Engineer: The target is an IS110 family transposase from Pseudomonadota, possibly a single domain of it.

Target sequence: MFYLGIDVCKKTLDCMLLDTSTGKAKSKSIPNTSAGFVQLLEWLAKQKAPDAHVVLEPTGVYHEPAALALSDAGLTLSLVNPAQARQFAHGLG

Starting minibinder sequence: SLPERRERVVSNVVAAIAQMDADEAAAEMKEVLESGAVQTLPALNVARAAFTEIARKRGADKTPEFYEVMRVFDEVQIRLRREKEAAEQ

Computed backbone of the complex, before any changes:
Amino acid sequence: MFYLGIDVCKKTLDCMLLDTSTGKAKSKSIPNTSAGFVQLLEWLAKQKAPDAHVVLEPTGVYHEPAALALSDAGLTLSLVNPAQARQFAHGLG
Amino acid sequence: SLPERRERVVSNVVAAIAQMDADEAAAEMKEVLESGAVQTLPALNVARAAFTEIARKRGADKTPEFYEVMRVFDEVQIRLRREKEAAEQ
């Protein structure tokens, strides 16, 4: 099982990929651009993790292009919010 | 190196909790988080997802112990985000 943890910044995606079957982890910094999303998908394919479970925090609007690109590529995404933010959103729904 | 050390912390804790029962895994994950050993947001996100899936497979993802660990994940996430924003000033 592969997990891809992402910290989305304005200009970069800081990534860590964990292979739970081997215990190996690798890190990479990727541009937060359309070309960067292609680089990320190619890197995942090279690591034999094209179906990695992606985990990121929704932080304003900077995460939306990356999240869309990864979702369009068929990856499973988990968006994590602190309990305080989830409590606010839960109260609305 | 520091990046390799940070990667090893996450891979080590995930491997350890995978071999523990649900109560032991929650205690270990909480201890690692409270020690400050998980130092980056990508690492925290990996650890959270892995711990959640391990707990889910054991039917332990809705226990008081699980929710306590999730609360600690949230506290670490807020702290790391604040530290990153401060460093960017």
């Amino acid at each position: 099982m592969f997990y891809l943890g992402i910290d989305v910044c304005k200009k970069t995606l800081d990534c860590m990929l964990l292979d739970t079957s081997t215990g190996k982890a690798k890190s990479k910094s990727i541009p937060n651009t359309s070309a960067g999303f292609v680089q990320l998908l190619e890197w995942l394919a090279k690591q034999k993790a094209p179906d990695a479970h992606v985990v990121l925090e929704p932080t304003g609007v900077y995460h939306e292009p990356a999240a869309l690109a990864l979702s369009d590529a068929g990856l499973t995404l988990s968006l994590v919010n602190p309990a305080q933010a989830r409590q606010f959103a839960h109260g609305l729904g | 190196s520091l990046p390799e050390r940070r990667e090893r912390v996450v891979s080590n804790v995930v491997a350890a909790i995978a071999q523990m029962d649900a109560d032991e895994a929650a205690a270990e994950m909480k201890e690692v988080l409270e020690s400050g050993a998980v130092q980056t947001l990508p690492a925290l996100n990996v650890a959270r997802a892995a711990f959640t899936e391990i707990a889910r497979k054991r039917g332990a993802d809705k226990t008081p112990e699980f929710y306590e660990v999730m609360r600690v994940f949230d506290e670490v996430q807020i702290r790391l985000r604040r530290e990153k924003e401060a460093a960017e000033q």

Analyst: Every structure and binding effect described here is a computational prediction, not a measurement.

Engineer: What does S11V do in the binder's first helix?

Analyst: The design is inferior by the score. Serine hydrogen-bonds to the backbone of target G23. Valine still rests against G23 but has no hydroxyl, so the missing bond probably explains the decline. The starting design remains the parent.

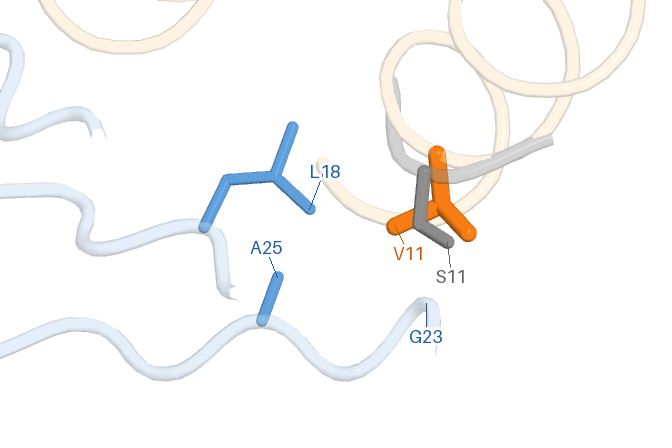
S11V near target L18, G23 and A25, with the old side chain gray, the new one orange and target residues blue. Throughout, dashed lines are the polar contacts of just the one model drawn; a bond that most other predictions lack is treated as absent in the text.

Engineer: And V10G, one position earlier?

Analyst: The modelled interface deteriorates sharply. Valine lies against target M16, while glycine keeps no lasting contact, and binder E7 also loses its packing with target M16, A25 and K26. Removing the side chain likely uncovers the greasy methionine, and glycine may loosen the helix too.

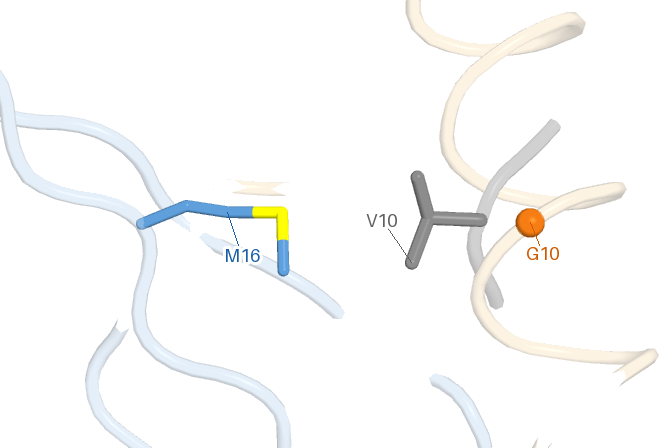
V10G beside target M16.

Engineer: What about reversing a charge with E7R?

Analyst: It is predicted to be harmless, with no gain, so the parent stays. Like glutamate, arginine stretches along target M16, A25 and K26 and hydrogen-bonds to S27, although the bond to the S27 backbone goes. A long, flexible chain with a polar tip seems to matter more than the sign of its charge.

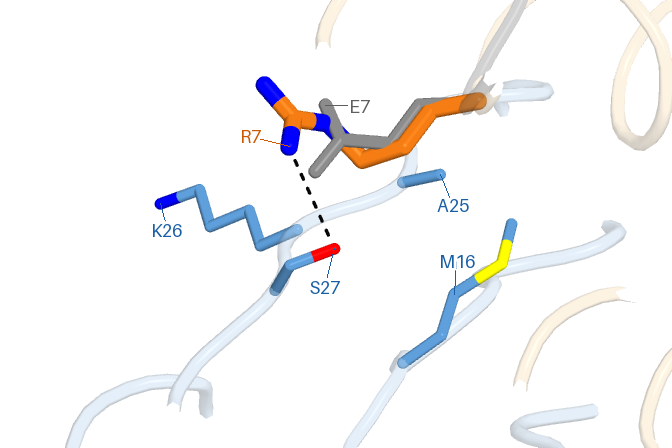
E7R with target M16, A25, K26 and S27.

Engineer: How does T52I fare in helix 3?

Analyst: The modelled interface improves, and this design becomes the parent. Threonine has no consistent target contact, and isoleucine only grazes target V80. However, binder E53 now leans on target Y3 and hydrogen-bonds to it, while binder E7 loses its contact with target K26 and its bond to the S27 backbone. The benefit may be indirect, through how helix 3 settles.

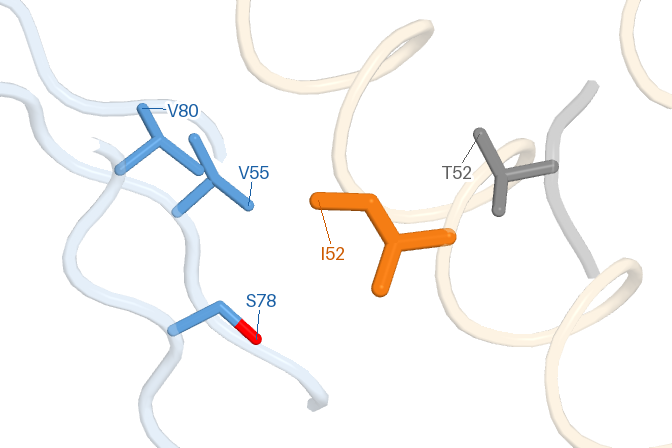
T52I near target V55, S78 and V80.

Engineer: What happens with F73L in helix 4?

Analyst: This design is less likely to bind, by the model, so the swap is dropped. Neither side chain keeps contact with the target, but neighboring binder D74 comes away from target P82. The larger ring may support the binder's own packing and hold helix 4 in position.

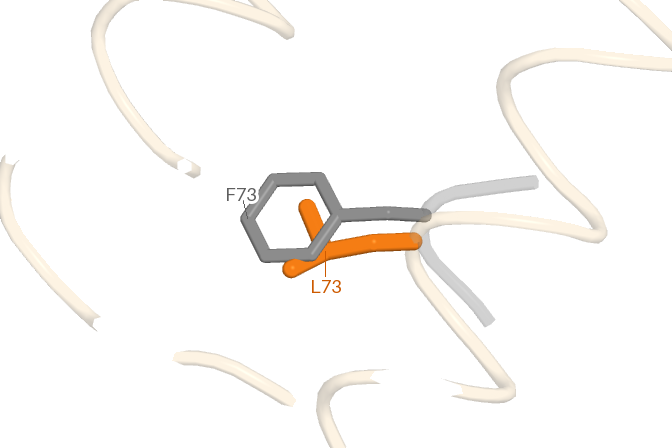
F73L, with no target residue close enough to draw.

Engineer: And A15R, back in helix 1?

Analyst: It is predicted to be very harmful. Alanine makes no regular target contact, and arginine merely brushes target T22 and G23. A long, charged chain may be hard to accommodate by that turn, but the contacts do not explain so large a decline.

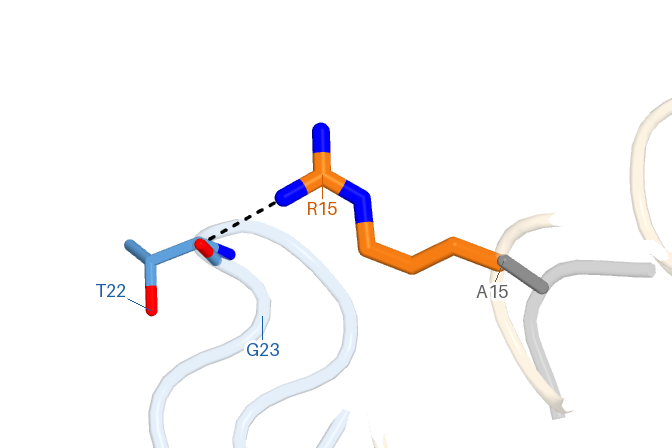
A15R near target T22 and G23.

Engineer: What does A49G do in helix 3?

Analyst: The design is level with the parent by the score and is not kept. Alanine's methyl sits against target Y3 and V55, and glycine only skims them. That small hydrophobic contact apparently contributes little.

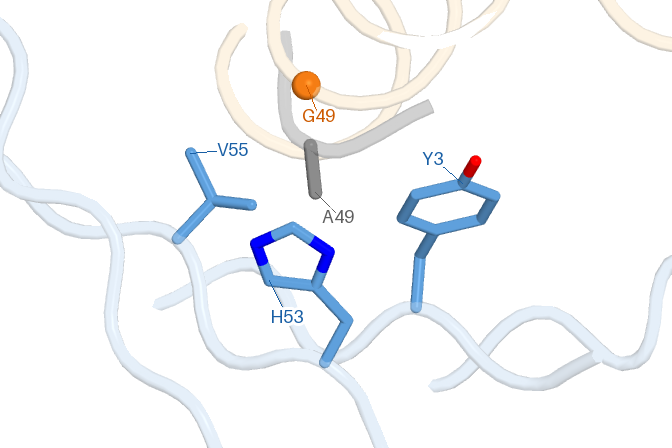
A49G with target Y3, H53 and V55.

Engineer: And A47L, in the same helix?

Analyst: It is predicted to be helpful, and joins T52I in the parent. Neither alanine nor leucine has a lasting target contact. Elsewhere, binder E7 regains target K26 and the bond to the S27 backbone. Binder N45 loses target G5 and its bond to the I6 backbone, and binder A49 leaves target V55. Leucine may adjust the packing between the binder's helices, though this mixed exchange does not establish a cause.

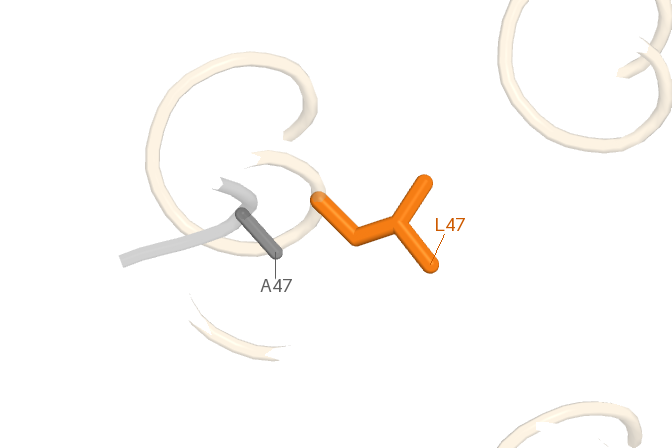
A47L, with no target residue near enough to show.

Engineer: How about R48L next door?

Analyst: By the score, it is inferior to the parent. Arginine lightly touches target V80, whereas leucine settles against V55, and the binder shifts on the target. Binder S11, V14 and A43 gain contacts, but binder E7 loses target M16, K26 and the S27 backbone bond. The new hydrophobic contact seems to come at the expense of the overall fit.

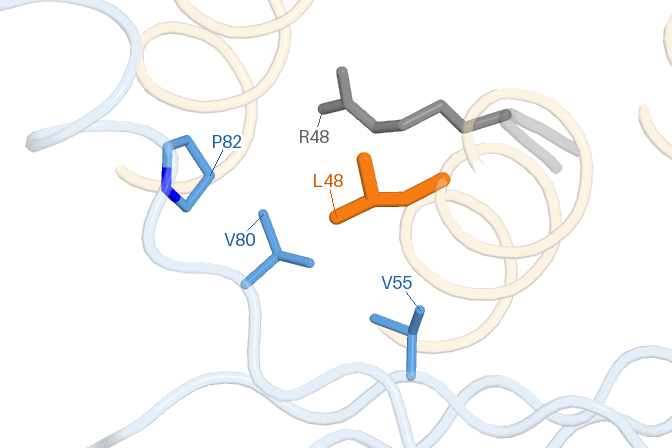
R48L near target V55, V80 and P82.

Engineer: What comes of V14S in helix 1?

Analyst: The modelled interface holds steady, and the parent stands. Valine contacts target L18 and G23, while serine keeps only L18. Binder V10 picks up target M16, and binder S11 loses a bond to the backbone of target A25. Position 14 apparently tolerates a smaller, polar side chain.

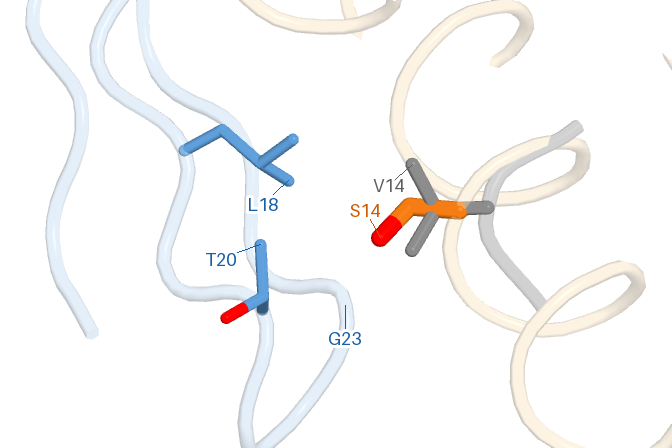
V14S with target L18, T20 and G23.

Engineer: And E7F?

Analyst: The design is far less likely to bind, by the model. The binder cannot be placed on the target with confidence, so the ring's contacts are unknown. The parent's glutamate runs along target M16, A25, K26 and S27 and hydrogen-bonds to S27, which phenylalanine's side chain cannot do.

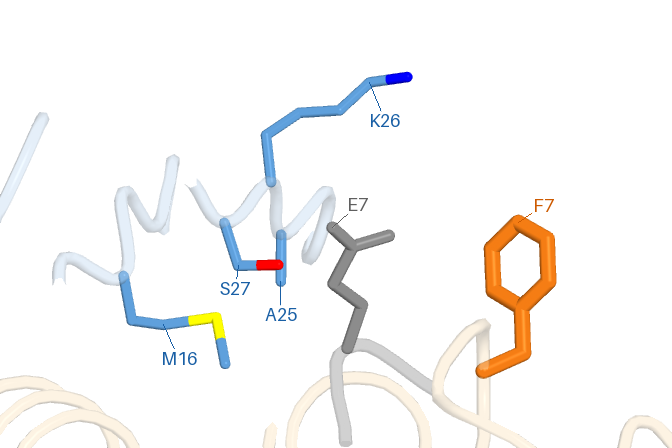
E7F laid onto the parent's pose, with target M16, A25, K26 and S27.

Engineer: What does K84L do in helix 4?

Analyst: It is predicted to be neutral and is not carried forward. Lysine forms a salt bridge with target D7, which leucine hardly reaches. Binder I78 gains contact with target P82, so either that compensates or the bridge is worth little.

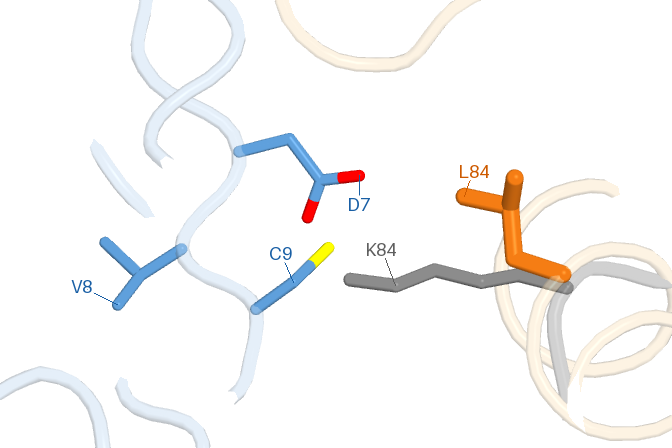
K84L near target D7, V8 and C9.

Engineer: And A43V in helix 3?

Analyst: The score shows no real difference, so alanine stays. Both side chains just graze target M16. Binder V10 gains contact with that methionine, while binder V14, P42 and V46 lose target G23, C15 and L4, respectively. The added bulk seems to redistribute packing without improving it.

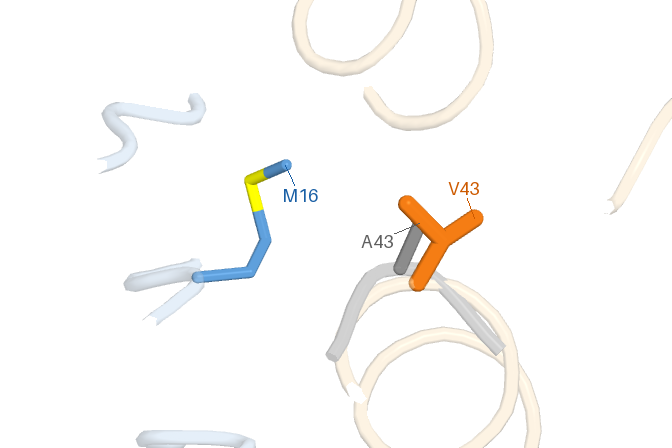
A43V beside target M16.

Engineer: What about E7W?

Analyst: The modelled interface deteriorates severely. Of glutamate's partners, tryptophan keeps only target M16, giving up A25, K26 and the hydrogen bonding to S27. Binder P42 also loses target C15 and M16, and binder V46 loses L4. Taken with E7R and E7F, this suggests that the target strand suits a flexible chain able to bond to S27, and accommodates bulky rings poorly.

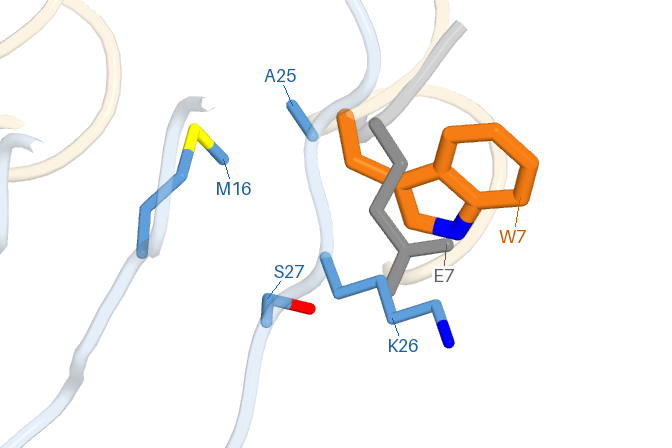
E7W with target M16, A25, K26 and S27.

Engineer: How does R81N do in helix 4?

Analyst: The design is about as likely to bind as the parent, by the model, and is not adopted. Arginine's salt bridge with target E57 gives way to a hydrogen bond from asparagine. A neutral polar partner appears sufficient for that carboxylate.

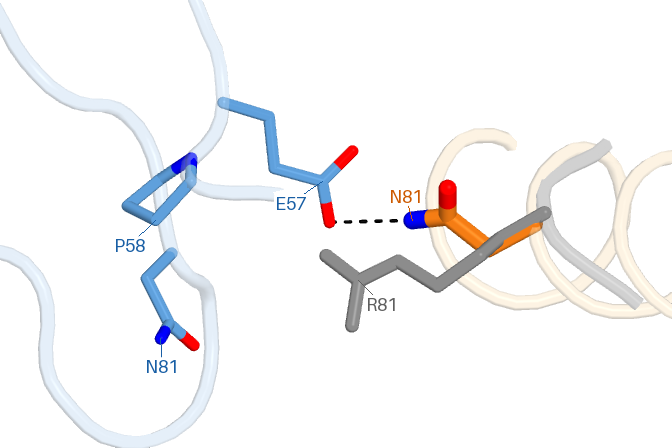
R81N near target E57, P58 and N81.

Engineer: And N45F in helix 3?

Analyst: This design is superior by the score and becomes the parent. Asparagine, already without its bond to the backbone of target I6, touches only V55. Phenylalanine spreads across target G5, I6, V55, L56, E57 and V80. Glycine's lack of a side chain plausibly leaves room for the ring to cover this largely hydrophobic strand surface. Binder V10 and I78 also gain target M16 and P82, respectively, while binder E7 loses M16 and binder V14 loses G23.

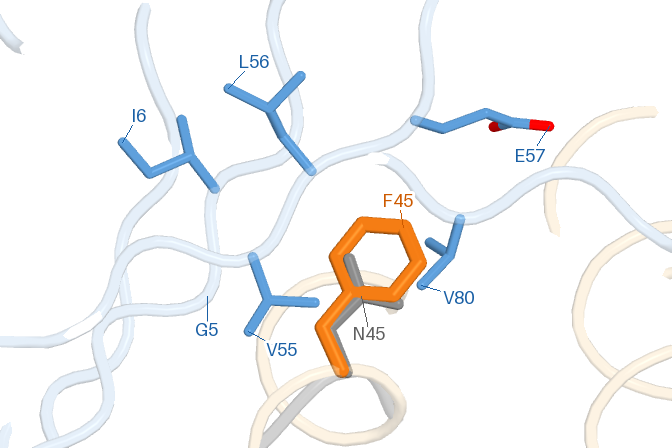
N45F with target G5, I6, V55, L56, E57 and V80.

Engineer: What does L41R do in that helix?

Analyst: It is predicted to be harmless but no help, so leucine stays. Leucine rests against target D7, and arginine forms salt bridges with both D7 and E57. Binder R81 meanwhile loses a bridge to target D7, so the new arginine may largely be taking over a role already filled.

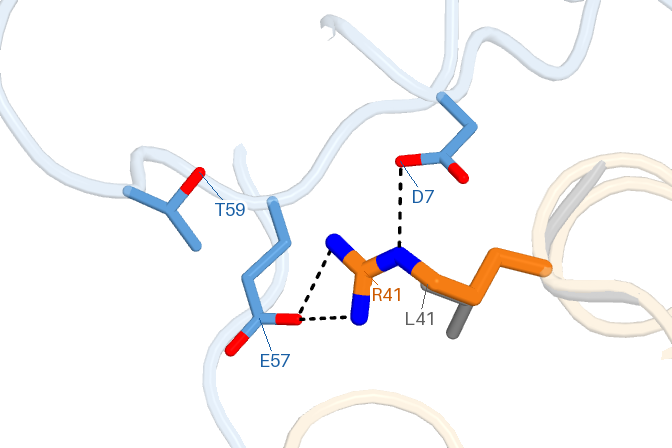
L41R near target D7, E57 and T59.

Engineer: And Q77N in helix 4?

Analyst: The modelled interface is neither better nor worse, and the parent is unchanged. The shorter amide keeps the hydrogen bond to target E57 and the contact with P82. It gives up packing against E57 and a bond to the V80 backbone, which seem dispensable or offset by binder E7 and V14 regaining target M16 and G23.

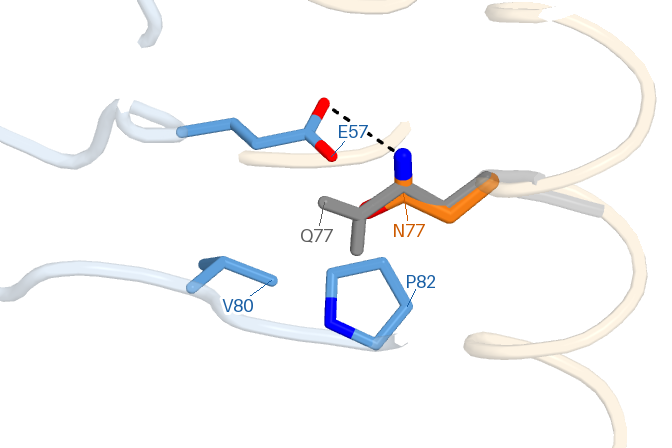
Q77N with target E57, V80 and P82.

Engineer: What about L41F?

Analyst: By the score it matches the parent, and it is not kept. The ring lies against target D7 as leucine does. Binder R81 gains target T59 but loses its D7 bridge, binder K84 stops packing against D7, and binder F45 leaves target G5. With leucine, arginine and phenylalanine all comparable, position 41 looks permissive.

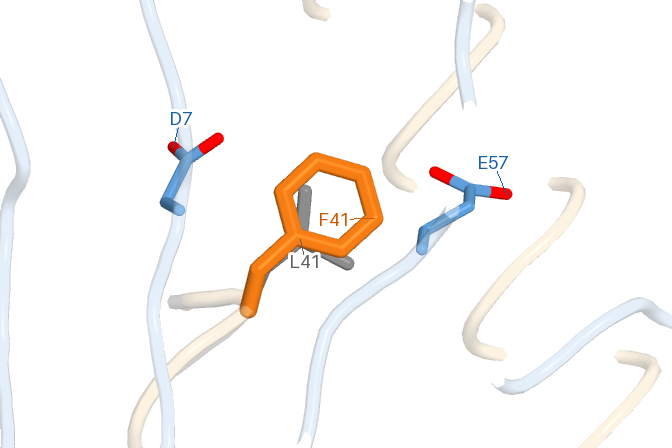
L41F near target D7 and E57.

Engineer: Which design is best overall?

Analyst: The one carrying T52I+A47L+N45F. It is far superior to the start by the score, and its interface is predicted with confidence.

Final sequence: SLPERRERVVSNVVAAIAQMDADEAAAEMKEVLESGAVQTLPALFVLRAAFIEIARKRGADKTPEFYEVMRVFDEVQIRLRREKEAAEQ

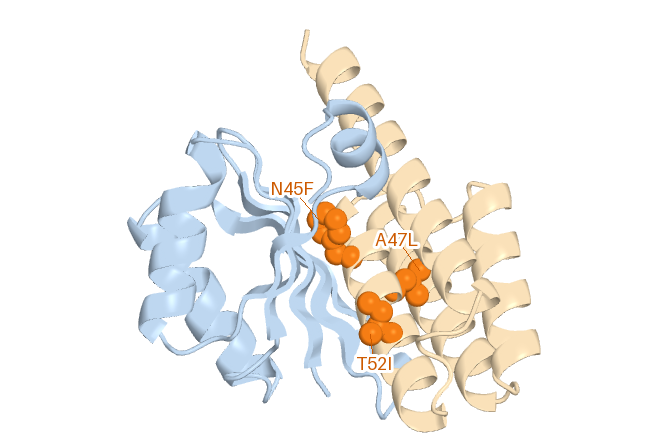
The final complex, with the target pale blue, the binder pale orange and side chains that differ from the start as orange spheres.

Engineer: So what does this target want from a binder?

Analyst: The predictions favor hydrophobic cover for its strands, bordered by polar contacts. In helix 3, that means phenylalanine at binder position 45, over target G5, I6, V55 and V80, with binder P42 and V46 covering the area around target M16. Leucine at 47, isoleucine at 52 and phenylalanine at 73 are favored despite little or no target contact, perhaps because they position the helices.

In helix 1, the predictions favor a long polar side chain at 7 to bond with target S27, valine at 10 against target M16, serine at 11 for the backbone of target G23, and alanine at 15. Binder Q77, R81 and K84 meet the acidic patch around target D7 and E57, but each tolerates the swap tried there, and an additional positive charge at 41 brings no predicted gain.

The swaps to avoid most are aromatic rings at 7, glycine at 10 and arginine at 15. Valine at 11, leucine at 48 and leucine at 73 are also predicted to be harmful.